An arginine near the end of a helix stands out in this binding site, offering a positive charge, a long flank for nonpolar contact and a backbone open to hydrogen bonds. It belongs to the target, a CRM domain-containing protein from Deltaproteobacteria, and the binder facing it was an 80-residue minibinder. Every structure and every change in binding described here came from computation, with no measurement to confirm it.

Target sequence: MSIERAHVGLVQRLSPNLTGRQRRQLRGLAHELHAVVTIGHSGVTTGVIGSLHDALAAHELVKVKFLDTCEEDLSEAAALITQRTSSSLVQKIGHVLVIYRPDPDEPKLQLVSPK

Starting binder: SEREARLRRIAEALIADVEAAAPLLDALSDDELDRLADIVHEILAERAARASSRRERRRYYRLAVRIRTRIYEVIKARQQ

The predicted pose of the binder on its target:
Amino acid sequence: MSIERAHVGLVQRLSPNLTGRQRRQLRGLAHELHAVVTIGHSGVTTGVIGSLHDALAAHELVKVKFLDTCEEDLSEAAALITQRTSSSLVQKIGHVLVIYRPDPDEPKLQLVSPK
Amino acid sequence: SEREARLRRIAEALIADVEAAAPLLDALSDDELDRLADIVHEILAERAARASSRRERRRYYRLAVRIRTRIYEVIKARQQ
């Protein structure tokens, strides 16, 4: 088995696993959020990733807005962001991403059971 | 490359003991720190794949989050 194939499967195991029901719950909670990180023409920079780490540590559930001047494809940006922050994508709509990363030890948000 | 080999050694040191290895981060550029974060992720993802228990996999996840957070704290501190 090549290292590349094993590696692809591993990337998803280092982010929160969410059920469809938990994703729906999180999308509902995100409705009332304001974007806490805005991404402009420079795209997903190292500084943006640092800001996202801070926002995730503070809020666990984070709304990210992309300005019209940003040239990055939103799907590619979502993959990069979730990989770099160990977060899960909850929603991708229009120019907005919603991402989630609970505190590994003491989650602040109470998710529905994974039934 | 020699740069990648050095970064990998630092990554393994961080995984073994984050606090003991943290001073090594000060000498790295922001680009090297960003690459280092990816190398740590790759190592821990590989170890998680070979882990025999859910508890062990969760430990690797927690460590990955901790180390990446520490690296980006260093980058942010430089931006003032």

The starting binder used its third and fourth helices. From the third, D34 and D38 formed salt bridges with that arginine, the target's R84, while H41 and A45 rested on the target's L14. From the fourth, Y61, R62 and V65 met the target's loops, and R68, Y72, I75 and K76 lay along the target helix running through T46 and D54. All substitutions below are in the binder, and each mutant was made from the running best and compared with it.

## Mutant 1: Y61E+K76H

Y61E+K76H was predicted to impair binding. Binder Y61 had lain against the target's L14, S15, P16 and P104 and hydrogen-bonded to the backbone of S86, while binder K76 had paired with target D54. The mutant could not be placed reliably on the target. Glutamate lacks tyrosine's broad ring and histidine is mostly uncharged, so either substitution could have been costly.

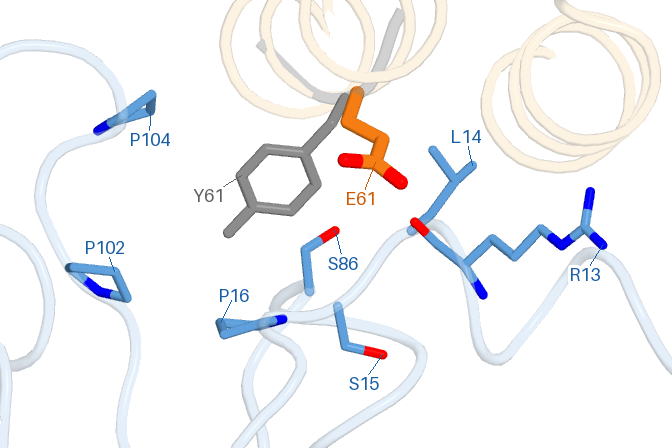
Y61E laid onto the earlier design's pose near target L14, S15, P16 and P104, with the old side chain gray, the new one orange and target residues blue. Each close-up shows one of several predicted models, with close polar atoms joined by dashes; the text goes by what most predictions agree on, which may be fewer bonds.

## Mutant 2: H41V+A45V

The prediction for H41V+A45V was impaired binding. In the binder's third helix, H41 had touched target L14, and A45 had touched both L10 and L14. No dependable bound arrangement emerged with the valines. Valine suits leucine chemically, but it branches close to the backbone and is a mediocre helix former, so shape may have been the problem at either position.

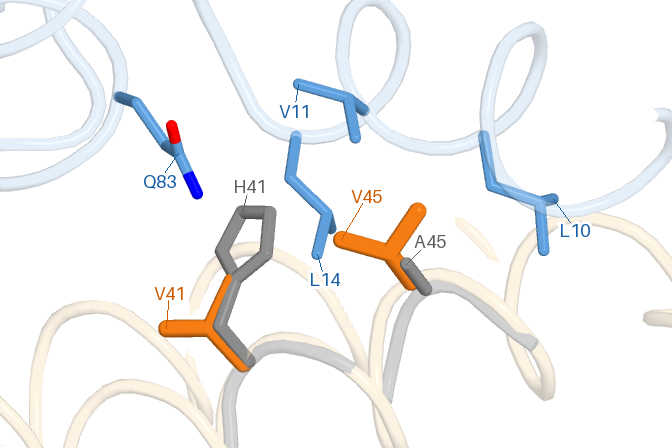
H41V+A45V laid onto the earlier design's pose, beside target L10, V11 and L14.

## Mutant 3: Y61R+T69P

Y61R+T69P was predicted to improve binding and became the running best. Binder R61 gave up most of the tyrosine's contacts, but stayed against target L14 and hydrogen-bonded to the backbone of target R13. Binder P69 settled against target H53, which the threonine had only grazed, while binder R68 lost touch with that histidine.

Elsewhere, binder L44 reached target L14, and binder R66 engaged target D103 and P104. Proline usually bends a helix and may have shifted the fourth one usefully, though neither substitution was tested alone.

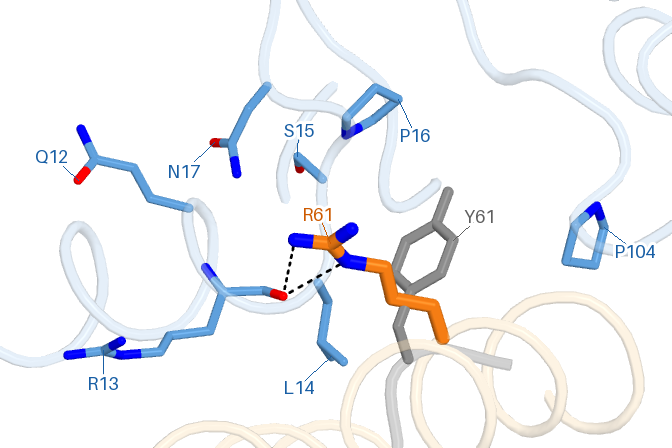
Y61R beside the target's R13, L14, S15 and P16.

## Mutant 4: R66G

On its own, R66G was predicted to impair binding. Binder R66 had formed salt bridges with the target's D103 and D105 and leaned on P104, whereas glycine made no lasting contact. This acidic loop probably favored a positive neighbor, and glycine may also have loosened the binder's helix.

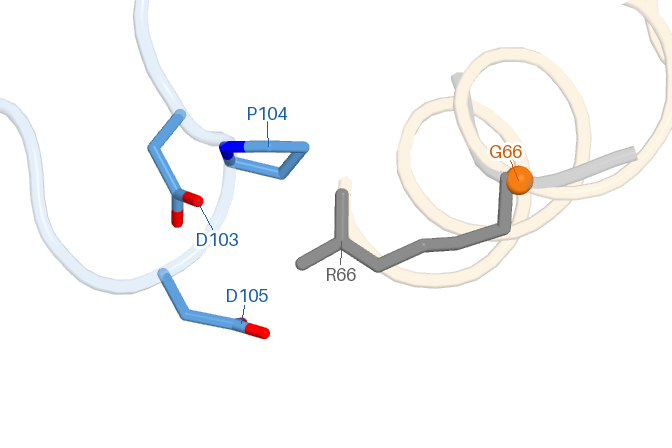
R66G opposite the target's D103, P104 and D105.

## Mutant 5: L25F

L25F left predicted binding essentially unchanged and was not kept. The position lay in the binder's second helix, where neither leucine nor phenylalanine made sustained contact with the target. Binder R58 gained interactions with target P104 and D105, but these brought no clear benefit.

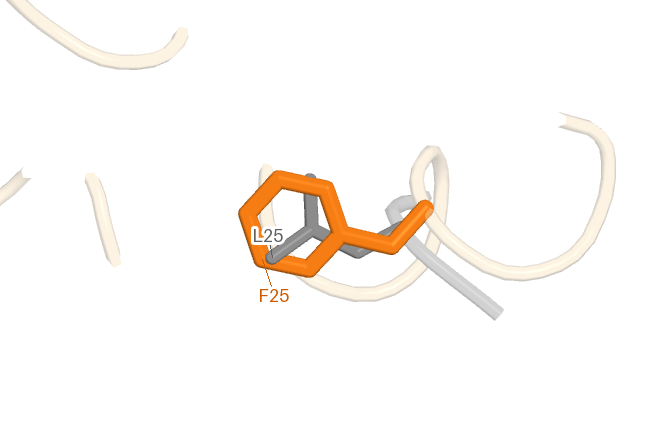
L25F, with no target residue close enough to be drawn.

## Mutant 6: H41L+A45G+K76R

With H41L+A45G+K76R, binding was predicted to improve, and all three were carried forward. Binder H41 had been touching the target's V11, L14 and Q83. Leucine contacted I3, V11 and L14 instead, an entirely nonpolar set that suited its chemistry. Binder G45 drew back from target L10 and L14, while binder R76 preserved the salt bridge to target D54 and added contact with G50.

Binder E42 and E46 also reached target H7, although binder D34 and R68 lost some interactions with target R84. The smaller residue at 45 may have let the helices settle differently, but the credit belonged to the group.

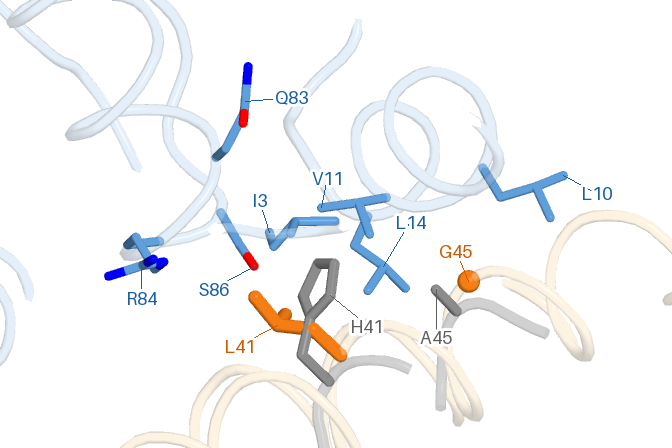
H41L+A45G near the target's I3, L10, V11 and L14.

## Mutant 7: D38L+G45F+R76H

D38L+G45F+R76H was predicted to impair binding severely. Binder D38 and R76 had formed salt bridges with target R84 and D54, respectively, and binder G45 had sat just off target L10 and L14. The mutant had no trustworthy binding pose. It removed charge partners and put a large ring where there may have been little room, and these effects could not be separated.

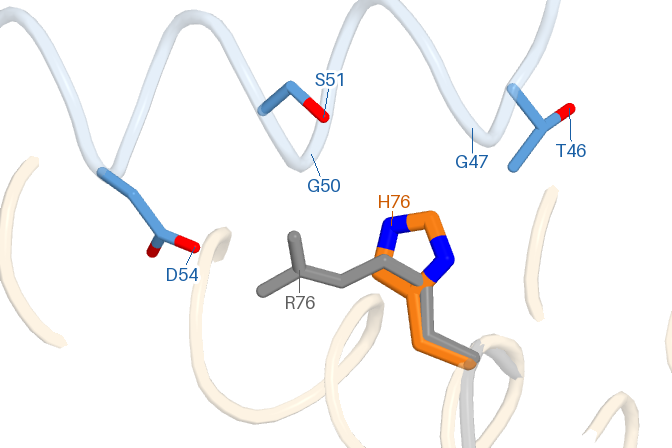
R76H laid onto the earlier design's pose, near target G50, S51 and D54.

## Mutant 8: E42D+R68F+Y72F

A large loss of binding was predicted for E42D+R68F+Y72F. Binder E42 had touched target H7, binder R68 had hydrogen-bonded to target S86 and the R84 backbone, and binder Y72 had covered target T46, I49, G50 and H53. None of this could be followed in the mutant, whose placement was uncertain. A shorter acid, a rigid ring at 68 and a missing hydroxyl at 72 were all possible causes.

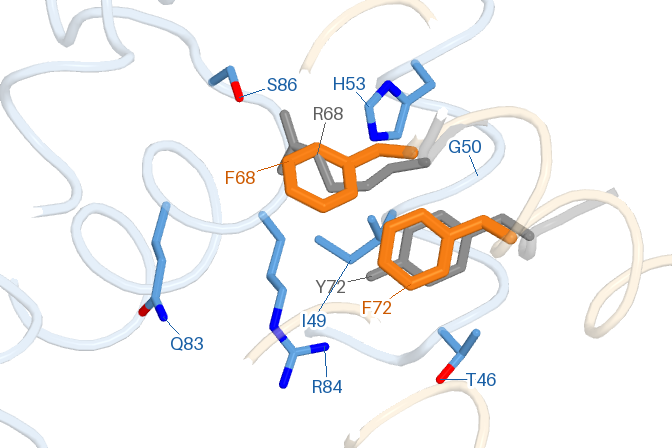
Y72F and R68F beside the target's I49, H53, R84 and S86.

## Mutant 9: V65A

The single substitution V65A was predicted to impair binding sharply. Binder V65, in the fourth helix, had nestled against the target's R101 and P104, and with alanine no convincing complex formed in the model. Alanine favors helices, so the likelier explanation was that valine's two extra methyl groups filled an important space.

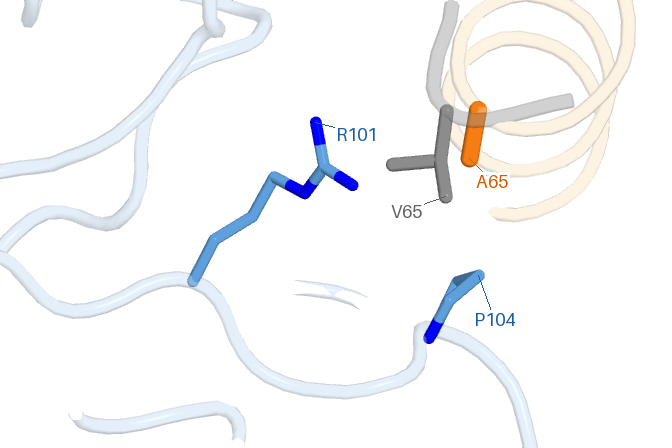
V65A facing the target's R101 and P104.

## Mutant 10: R68V

R68V was predicted to improve binding greatly and became the running best. Binder R68 had touched target H53 and hydrogen-bonded to S86 and the R84 backbone, but it had also held a positive charge close to target R101. Valine kept only the H53 contact.

Around target R84, binder D34 regained its salt bridge, L41 made contact and Y72 formed a hydrogen bond, while D38 lost its salt bridge. Removing a bulky, repelled side chain apparently outweighed the lost hydrogen bonds. Phenylalanine had also removed the charge in mutant 8, but it was larger than valine and came with other substitutions.

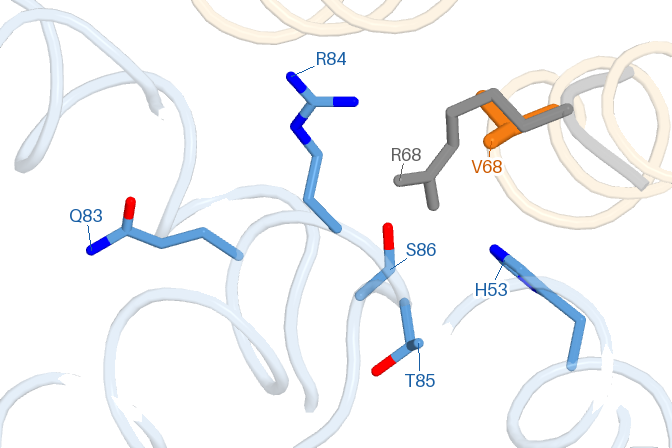
R68V near the target's H53, R84 and S86.

## Mutant 11: D38E+L41F+Y72Q

For D38E+L41F+Y72Q, the prediction was heavily impaired binding. Binder D38 had only brushed the target, but binder L41 had fitted among target V11, L14 and R84, and binder Y72 had spanned the surface from target T46 to H53. The mutant's position could not be established. Crowding at 41 or loss of the ring at 72 seemed plausible, though neither was isolated.

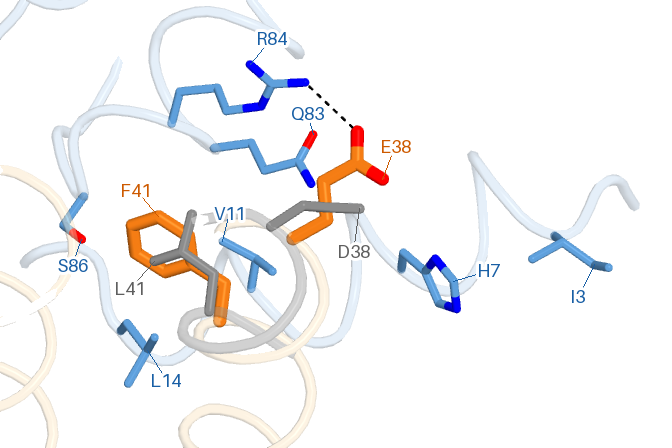
L41F and D38E near the target's H7, V11, L14 and R84.

## Mutant 12: A49D+R76N

A49D+R76N made little difference to predicted binding, so the running best stood. Binder D49 kept alanine's contact with target R13 and added a salt bridge to it. Binder N76 lost the bridge to target D54 and only skimmed the nearby helix. The gain and loss may have canceled, or both may have mattered little.

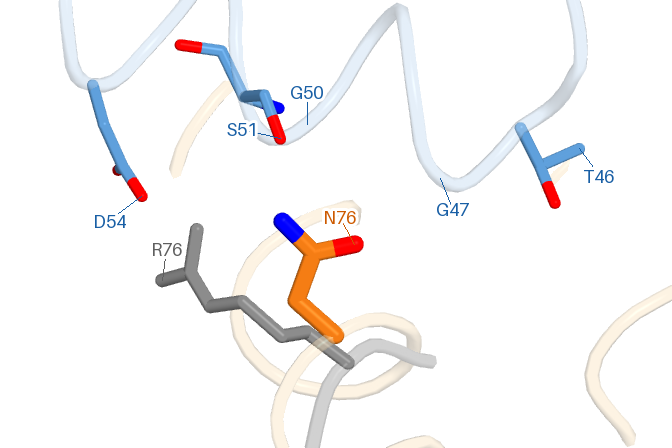
R76N beside the target's G47, G50, S51 and D54.

## Mutant 13: L41E

L41E was predicted to impair binding drastically. Leucine had lain against the target's V11, L14 and R84, whereas the glutamate mutant found no reliable pose. Although the arginine was a potential charge partner, the rest of this patch was nonpolar, and stripping water from a carboxylate there probably cost too much.

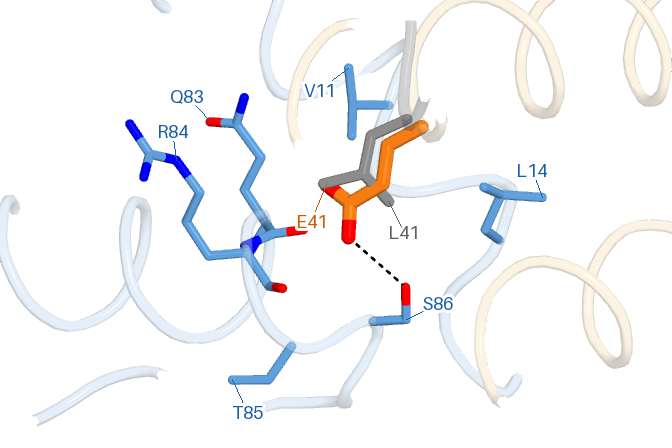
L41E among the target's V11, L14 and R84.

## Mutant 14: D34H+Y72Q

Binding was predicted to weaken with D34H+Y72Q. Binder H34 stayed against target T46 and hydrogen-bonded to it, but lost aspartate's salt bridge to target R84. Binder Q72 touched only target I49, giving up tyrosine's contacts with T46, G50, H53 and R84. Binder D38 picked up a bridge to target R84, which apparently did not make up for the combined losses.

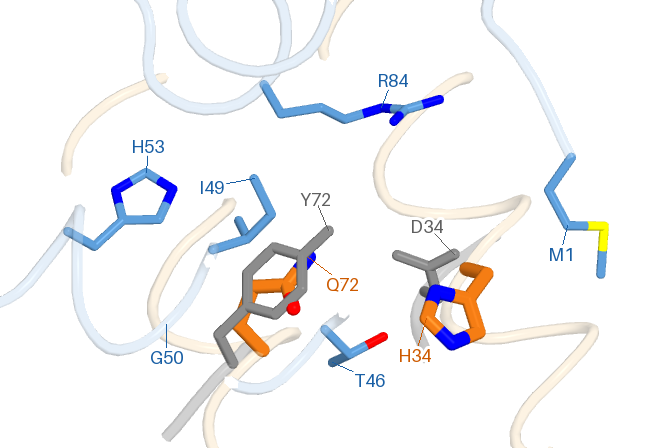
Y72Q and D34H around the target's T46, I49, H53 and R84.

## Mutant 15: A37E

A37E was predicted to impair binding. Binder A37 had made no persistent contact, while glutamate reached target R84 and formed a salt bridge, as did binder D38. Meanwhile, binder D34 lost contact with target T46, and binder Y72 lost its hydrogen bond to target R84. The contacts did not clearly explain the result, though crowding acids around one arginine may have carried a cost.

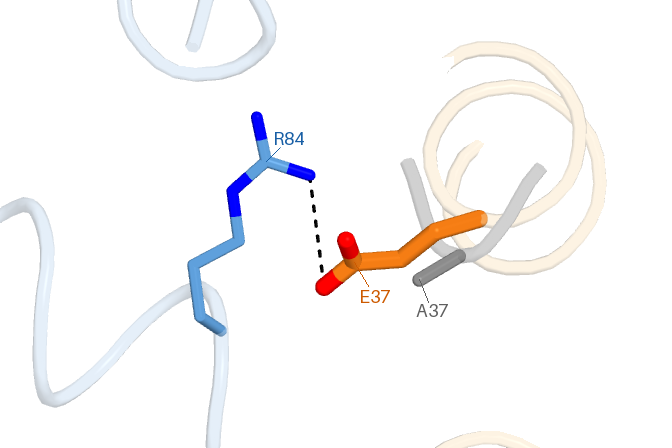
A37E next to the target's R84.

## Mutant 16: A49Q

Predicted binding held roughly steady with A49Q, which was not adopted. Glutamine retained alanine's contact with target R13 and extended to L10, which binder E46 also reached. Together with mutant 12, this suggested a tolerant position where extra contact earned little.

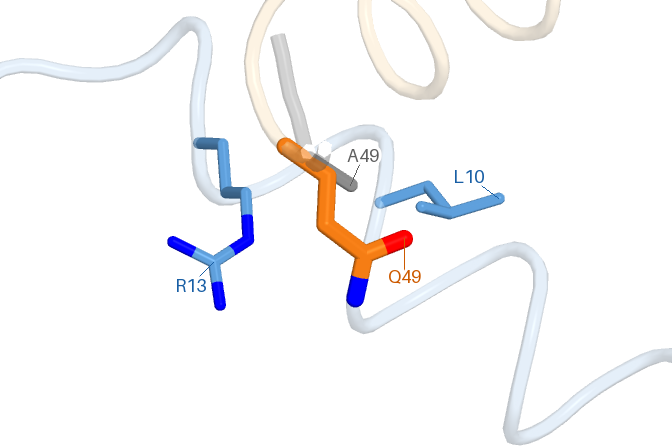
A49Q beside the target's L10 and R13.

## Mutant 17: V65Y

V65Y was predicted to impair binding substantially. Tyrosine touched the same target residues as valine, R101 and P104, while binder R62 lost contact with target P104 and binder R58 gained it. Such modest changes did not explain so large a drop. Since alanine had also fared badly, the space probably called for something close to valine's size.

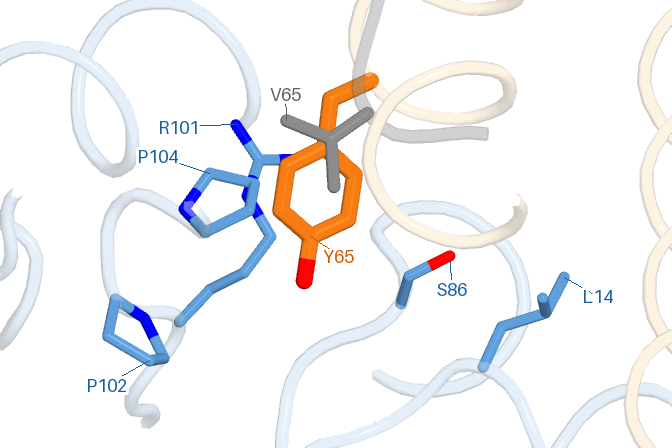
V65Y near the target's R101, P102 and P104.

## Mutant 18: D34E

D34E was predicted to improve binding and was carried forward. Like aspartate, glutamate touched target T46 and formed a salt bridge with R84. The differences lay nearby: binder D38 paired with target R84 and touched I3, binder R35 paired with target E4, and binder Y72 lost its hydrogen bond to target R84. The extra methylene may have allowed a more comfortable geometry, and glutamate also suits a helix better.

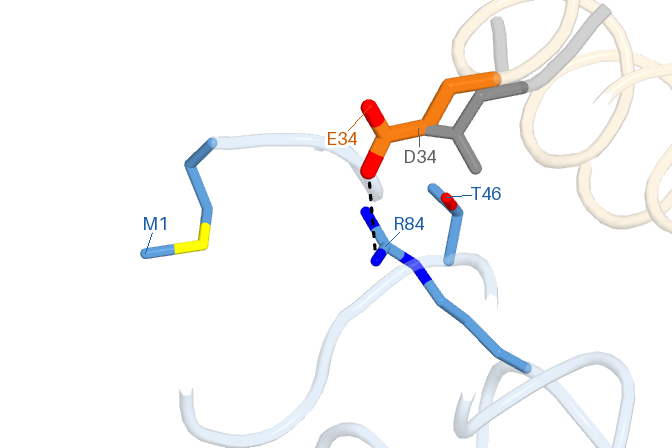
D34E beside the target's T46 and R84.

## Mutant 19: D38Y

The prediction for D38Y was impaired binding. Binder D38 had touched target I3 and paired with R84, whereas tyrosine made only glancing contact with H7 and R84. Binder E42 and E46 also lost their hydrogen bonds to the target's E4 backbone and H7, respectively. The ring probably cost both a charge pair and a close fit near the target's N-terminus.

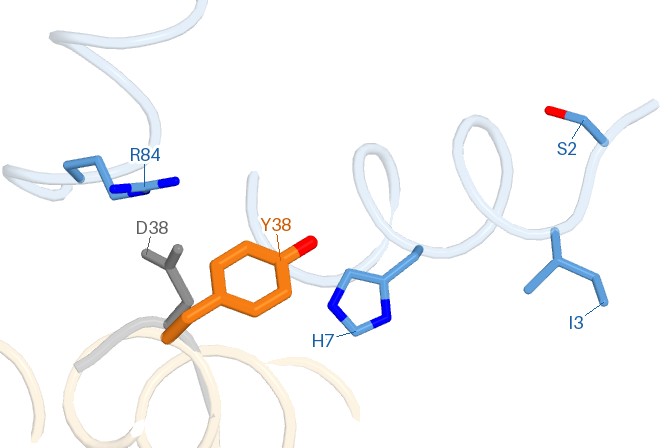
D38Y near the target's I3, H7 and R84.

## What the target wants from a binder

The best design overall was mutant 18, which carried D34E+H41L+A45G+Y61R+R68V+T69P+K76R. It was predicted to bind far better than the starting binder, and its interface was modelled with confidence.

Final binder: SEREARLRRIAEALIADVEAAAPLLDALSDDELERLADIVLEILGERAARASSRRERRRYRRLAVRIVPRIYEVIRARQQ

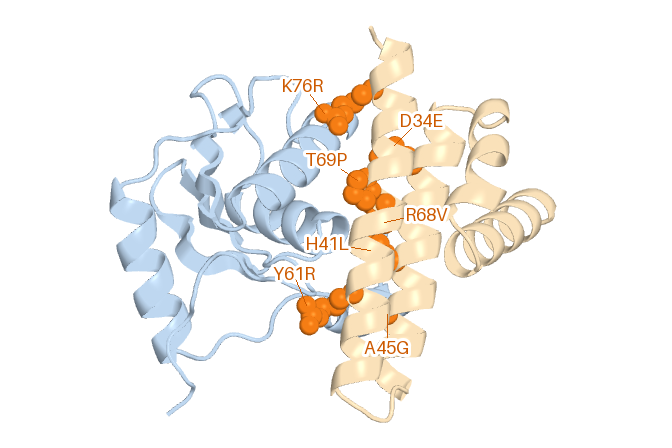
The whole final complex, with the target pale blue, the binder pale orange and the side chains that differ from the start as orange spheres.

The predictions favored nonpolar side chains of modest size at three binder positions: leucine at 41 against target I3, V11 and L14, valine at 65 against target R101 and P104, and valine at 68 against target H53. Tyrosine at 72, over target T46 and I49, also looked worth keeping, although it was only ever replaced alongside other substitutions.

Around these, the predictions favored complementary charges. Binder E34 and D38 paired with target R84, and binder R62 and R76 with target D105 and D54. Binder R66 also helped when tested, though it was absent from the final contacts. G45, R61, P69 and R76 arrived in favorable groups, so their individual worth remained unknown, while positions 25 and 49 tolerated the changes tried.

The predictions argued against an acid at 41, a much smaller or larger residue at 65, arginine at 68 near target R101, a further acid at 37 and tyrosine at 38. On this surface, a new salt bridge or hydrogen bond was no guarantee of better predicted binding, and the largest single gain came from a smaller side chain that made fewer contacts.